Researcher: This site on a TusA family sulfurtransferase is mostly helical, with aromatic and aliphatic side chains set among charged ones. A binder has to cover the greasy parts while accommodating their polar neighbours.

The target sequence is MTSSSPSSSPPTSSSPGDELDIRGEVCPFTFVRTKLALESLPMGSVLRVITDHEPASRNIPRSATEWGQEVVAVAPLSPGIWAIDLRKRVR

The starting 80-residue minibinder is SYMFRQRLIREAEDAIPYLKSARRYAAENPIPGAEARIAQLDKFIDNMRILIRFLHLEPPEWEMRNVEAYIRKVINWAAQ

Backbone model:
């Protein structure tokens, strides 16, 4: 028995995290784009949303919670930029 | 509110040909600033398509009010 194709090299850091960069967007597109992106992911996935719109750092978590998704983290990444990590818990 | 959502879908759908007409006019009448105006109109057209998809996900009414305000702003912008 020969497996002459050994496993290929490990995938580069693999699953690049599912990330959505919405810098430059303002309401309503901060959540509109977040919802569309998270909707397209498999259950249990974590989406990282990057925004430079300060109200989105509060509005996205609130709307995601009302939708039934899990807010994993909200944190500043640098001055004026926030990351919001959401886990898909409902369809 | 089914009726509200259906009205917004129709308004976003109707905005697209209006924005495309404004885009065509700017492309056919190149003056300073026409390129920036075309780029903005293209962004608005893409945004209307995104909002139509979003509205089909049956968002709550407060999100739909934000969508309504955006559509009105876009139409007012394009009319100037």
């Amino acid at each position: 028995m020969t497996s002459s194709s050994p496993s290929s090299s490990p995938p580069t850091s693999s699953s690049p995290g599912d990330e959505l960069d919405i810098r430059g967007e303002v309401c309503p597109f901060t959540f509109v784009r977040t919802k569309l992106a998270l909707e397209s992911l498999p259950m249990g996935s974590v989406l990282r949303v990057i925004t430079d719109h300060e109200p989105a750092s509060r509005n996205i978590p609130r709307s995601a919670t009302e939708w039934g998704q899990e807010v994993v983290a909200v944190a500043p990444l640098s001055p004026g930029i926030w990351a919001i990590d959401l886990r898909k818990r409902v369809r | 509110s089914y009726m509200f959502r259906q009205r917004l879908i129709r308004e976003a759908e109707d905005a697209i040909p209006y924005l495309k007409s404004a885009r065509r006019y700017a492309a056919e009448n190149p003056i300073p600033g026409a390129e920036a105006r075309i780029a903005q109109l293209d962004k608005f057209i893409d945004n209307m398509r995104i909002l139509i998809r979003f509205l089909h996900l049956e968002p709550p009414e407060w999100e739909m009010r934000n969508v309504e305000a955006y559509i009105r702003k876009v139409i007012n912008w394009a009319a100037q």

Modeller: All structures and binding outcomes here are computational estimates, and none has been measured. Each round mutates the baseline, the best binder so far. At the start, binder helices 2 and 3 cover target P28, F29, F31, V32, K35 and L36.

Researcher: Binder E63, in helix 3, packs against target F31. Does E63M weaken binding?

Modeller: Yes, sharply, in the prediction. Methionine still meets F31, so the contacts don't explain the drop.

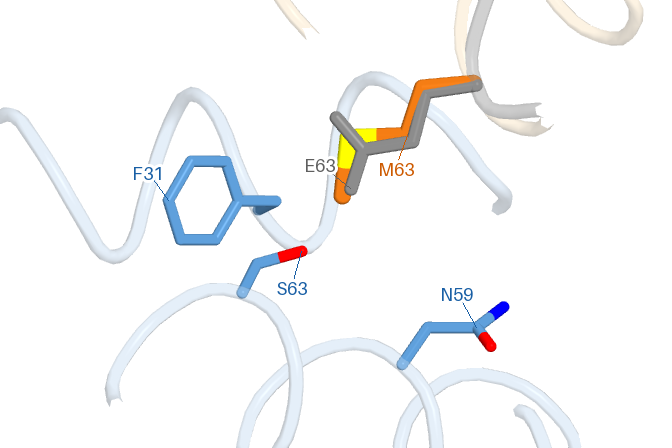
E63M near target F31, N59 and S63, with the old side chain gray, the new one orange and target residues blue. Each close-up shows one of several predicted models, with close polar atoms joined by dashes; the discussion ignores those that don't recur across predictions.

Researcher: Take that same glutamate on target F31. Classify binding with E63L as increased, decreased or unchanged.

Modeller: Greatly decreased, as modelled. Leucine reaches F31, but helix 2 loses contacts with target V32, K35 and L36. With both hydrophobic replacements faring badly, the carboxylate probably matters.

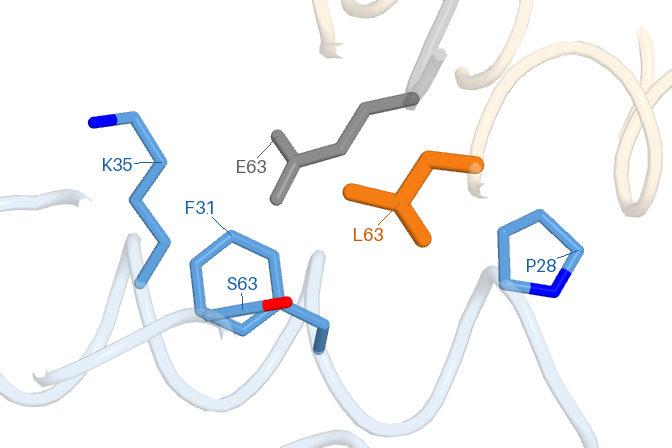
E63L with target P28, F31, K35 and S63.

Researcher: In helix 2, N47 rests on target F29, and L57 on target K35 and E39. Say what N47V/L57G does to the interaction.

Modeller: It is predicted to tighten it, and becomes the baseline. V47 stays on F29, while the G57 backbone hydrogen-bonds to K35. The binder shifts, taking its I50 off F29 and bringing its Q40 and F44 against the target's N-terminal stretch. Glycine may let the helix end approach K35, though neither mutation is tested alone.

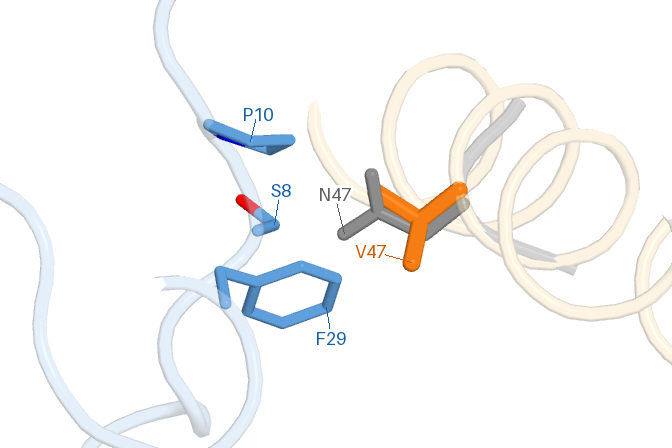
N47V with target S8, P10 and F29.

Researcher: Binder I50 now grazes target V32 and L36, and R53 grazes L36. Should I expect I50V/R53Y to leave binding intact or change it?

Modeller: Expect a large change for the worse. No reliable binding pose emerges, and such light contacts don't explain why.

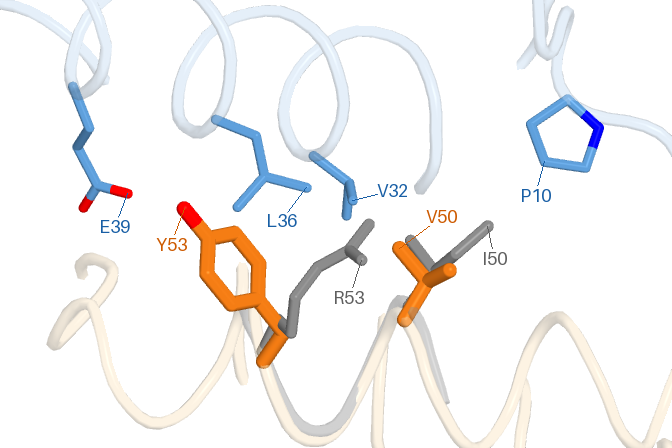
I50V/R53Y overlaid on the baseline pose, with target P10, V32, L36 and E39.

Researcher: Besides I50 brushing target V32 and L36, there is loop residue P59 against target K35. Is I50Y/P59I better, worse or the same?

Modeller: Much worse, by prediction. Y50 packs against target P11, V32 and L36, but I59 hardly reaches K35 and the G57 hydrogen bond disappears. Proline may have held the loop in shape, or tyrosine may displace the helix.

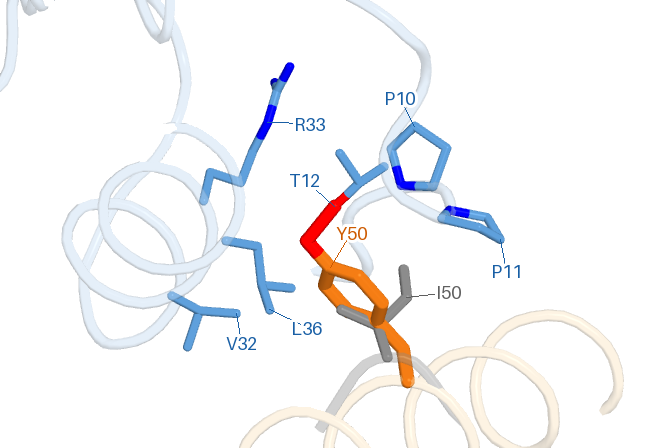
I50Y with target P10, P11, T12, V32, R33 and L36.

Researcher: F54, in helix 2, lies against target F31, V32 and K35. Does F54E weaken binding?

Modeller: Yes, predicted binding falls steeply, with no trustworthy pose. Glutamate could in principle pair with K35, but it probably costs too much to replace a ring with a charge beside F31 and V32.

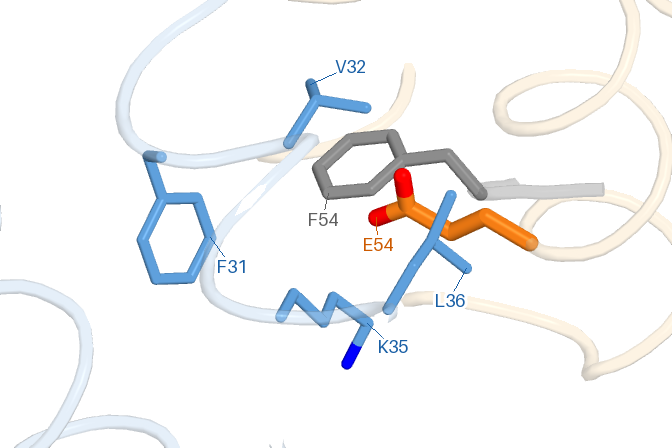
F54E with target F31, V32, K35 and L36.

Researcher: Binder N66, in helix 3, touches target C27. How would you classify the effect of N66Q on binding?

Modeller: Increased, in the model, so it carries forward. Q66 packs against target F31, and binder W62 now does too, although binder P59 and P60 lose contacts. The extra methylene plausibly gives the amide the reach to meet that ring.

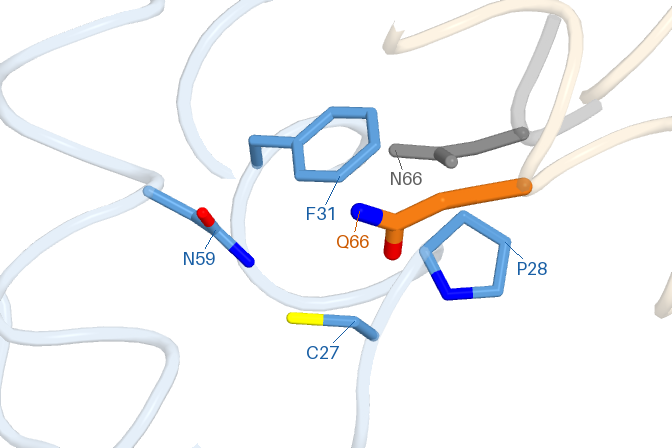
N66Q with target C27, P28, F31 and N59.

Researcher: L51, in helix 2, sits on target F29. W62, in helix 3, touches target F31, N59, R62 and S63 and hydrogen-bonds to target E66. What does L51I/W62H do to the interaction?

Modeller: It loosens it greatly, as computed. Neither new residue keeps a stable contact. The shifted binder gains a salt bridge from K43 to target E25, but its F54 and Q66 leave F31, and its E63 loses a hydrogen bond to target S63. Histidine may be too small, or isoleucine's branching may fit poorly.

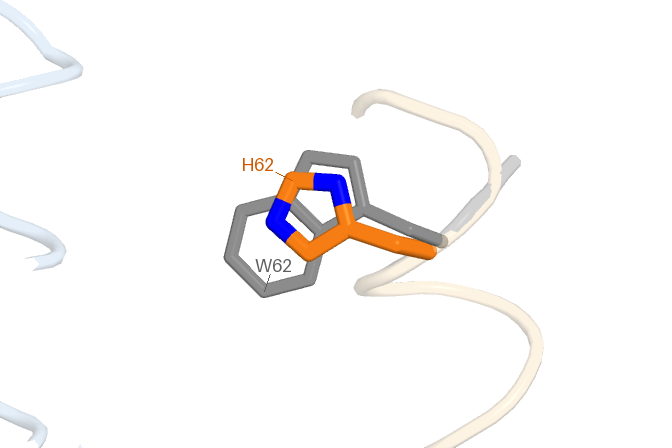
W62H, with no target residue near enough to be drawn.

Researcher: W62 has that broad footprint, and V67, on the same helix, contacts target P28. Should I expect W62Y/V67W to preserve binding or change it?

Modeller: Expect it to become far worse, with no dependable pose. Tyrosine may not reproduce the indole's packing and hydrogen bond, and tryptophan may crowd P28. Either could be responsible.

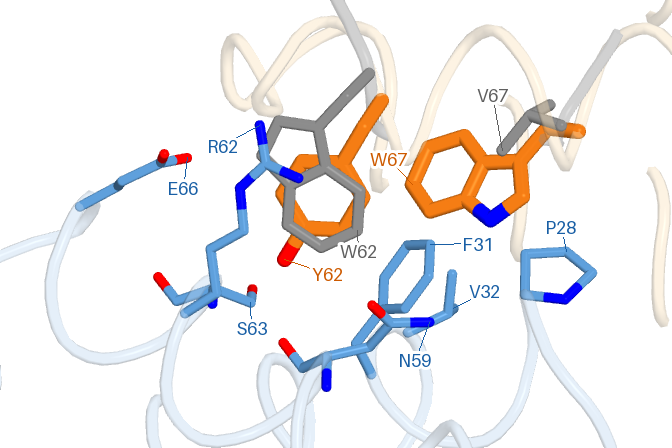
W62Y/V67W overlaid on the baseline pose, with target P28, F31, V32, N59, R62, S63 and E66.

Researcher: Back to L51 on target F29. Is L51A better, worse or the same as the baseline?

Modeller: Far worse, in the prediction. Alanine still touches F29, but the pose moves and binder F54 and W62 both come off target F31, despite a new salt bridge from binder D46 to target R33. Leucine's bulk seems to position the rest of the interface.

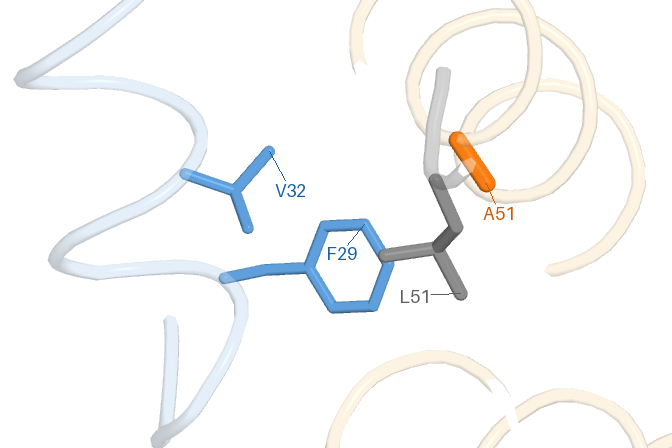
L51A with target F29 and V32.

Researcher: Binder R53 leans on target L36, and Q66 on target F31. Does R53M/Q66N weaken binding?

Modeller: Yes, heavily, and the model finds no convincing pose. Restoring asparagine presumably gives up the reach to F31. But earlier baselines dock with N66, so losing arginine probably contributes too.

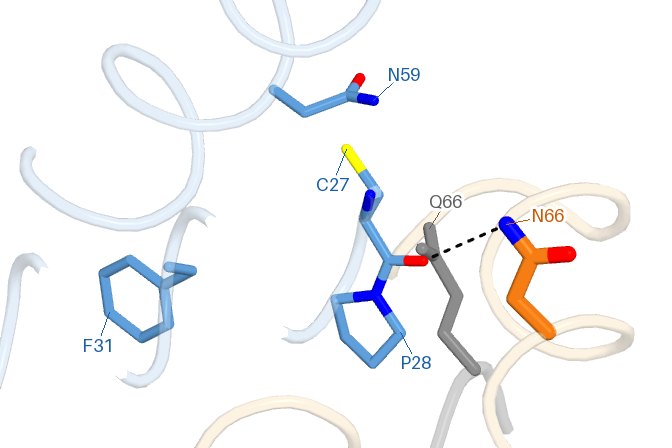
Q66N with target C27, P28, F31 and N59.

Researcher: With L51 on target F29 and R53 on target L36, classify the effect of L51D/R53L.

Modeller: Predicted binding is greatly decreased, and the pose is unresolved. A short carboxylate is a poor partner for the F29 ring, though removing arginine may also hurt.

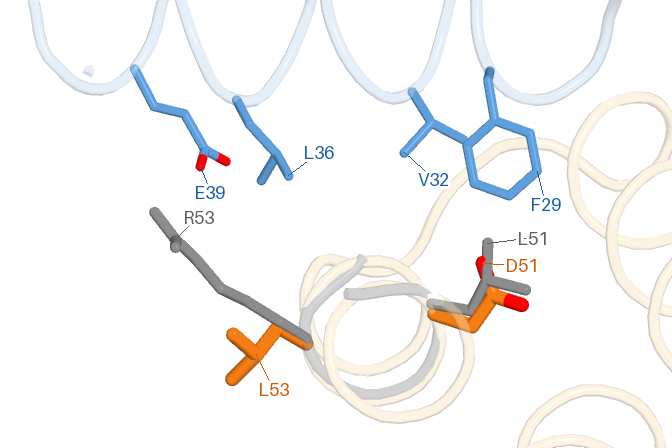
L51D/R53L overlaid on the baseline pose, with target F29, V32, L36 and E39.

Researcher: In helix 3, Y70 covers target P28 and F29, while W62 spans target F31 to E66. Say what W62F/Y70M does.

Modeller: It loosens the modelled interaction severely, leaving no credible pose. Phenylalanine cannot donate the hydrogen bond to E66, and methionine offers P28 and F29 no flat ring. Their separate costs are unknown.

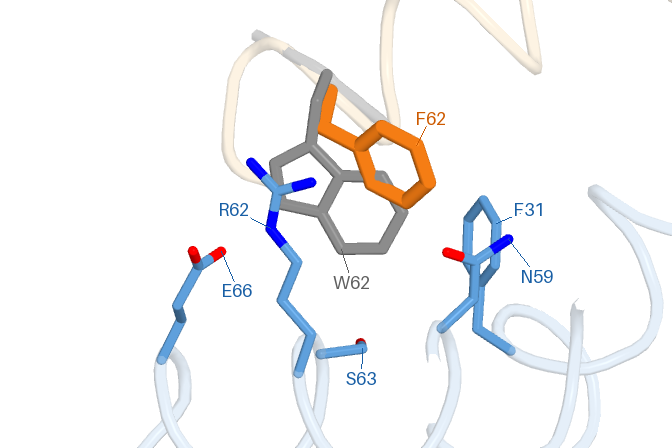
W62F overlaid on the baseline pose, with target F31, N59, R62, S63 and E66.

Researcher: I50 skims target V32, R33 and L36, next to L51 on target F29. Would I50K/L51Y leave binding intact or change it?

Modeller: The prediction changes greatly for the worse. Both new residues touch F29, K50 forms a salt bridge with target E25, and Y51 hydrogen-bonds to the backbone of target C27. These belong to a different pose, however, and apparently don't make up for the original fit.

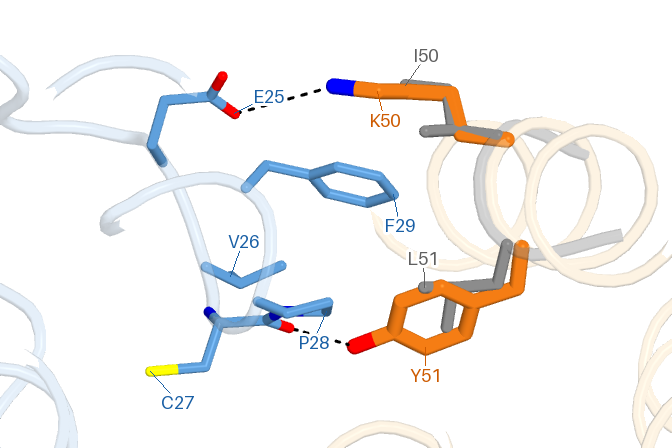
I50K/L51Y with target E25, V26, C27, P28 and F29.

Researcher: Again L51 meets target F29 and R53 meets target L36. Is L51R/R53E better, worse or the same?

Modeller: Much worse, as computed, with no well-supported pose. Arginine puts a charge against a hydrophobic patch, and glutamate might repel nearby target E39, but both explanations are inferences.

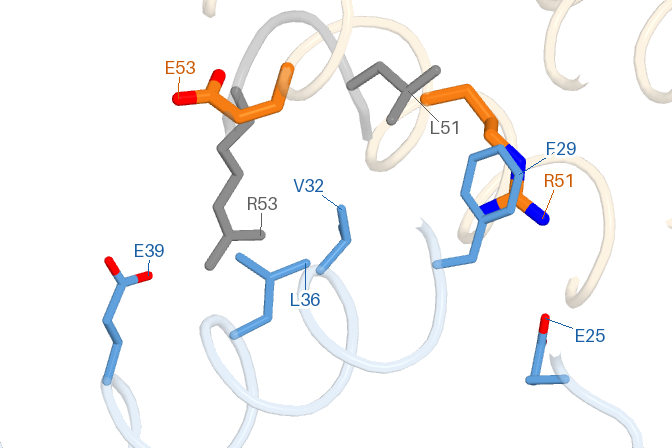
L51R/R53E with target E25, F29, V32, L36 and E39.

Researcher: V47 rests on target F29, and loop residue P60 just brushes target E66. Does V47N/P60A weaken binding?

Modeller: No, it is predicted to strengthen it, and becomes the baseline. The restored N47 packs against F29 and A60 still only brushes E66, but a shift returns binder I50 to F29. Alanine may relax the loop, or asparagine may seat the helix better. Either way, valine is not needed to keep the earlier gain.

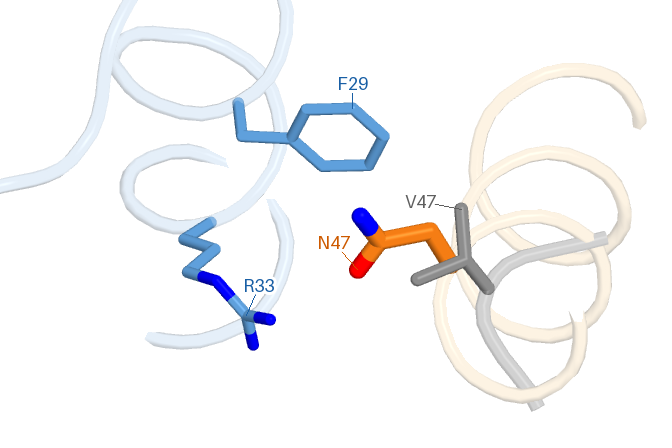
V47N with target F29 and R33.

Researcher: Which design is best overall?

Modeller: That one, which amounts to L57G/P60A/N66Q on the starting binder. Its predicted binding is far better than the start's, and its interface is modelled with confidence.

Its sequence is SYMFRQRLIREAEDAIPYLKSARRYAAENPIPGAEARIAQLDKFIDNMRILIRFLHGEPAEWEMRQVEAYIRKVINWAAQ

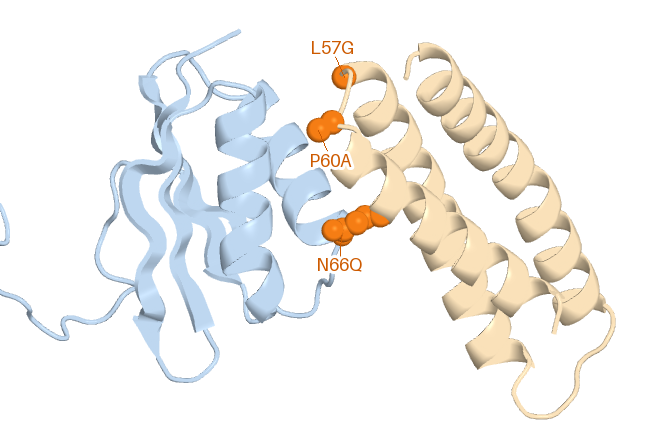
The final complex, target pale blue and binder pale orange, with side chains that differ from the start as orange spheres.

Researcher: What does this target want from a binder?

Modeller: The predictions favor hydrophobic cover for target F29, F31 and V32, with leucine at binder position 51 and a ring at 54. Binder N47 and I50 help surround F29, R53 rests on target L36, and V67 and Y70 cover target P28.

Around that patch they favor polar groups with the right reach: binder Q66 against target F31, binder E63 bonding to target S63, binder W62 packing broadly and bonding to target E66, and the G57 backbone meeting target K35.

They disfavor shrinking 51, making 63 hydrophobic, or putting an acid at 54. Charges at 51, smaller rings at 62 and replacements for R53 also fare badly, though only in paired mutations. New salt bridges do not compensate in these models when the binder slips from its main hydrophobic contacts.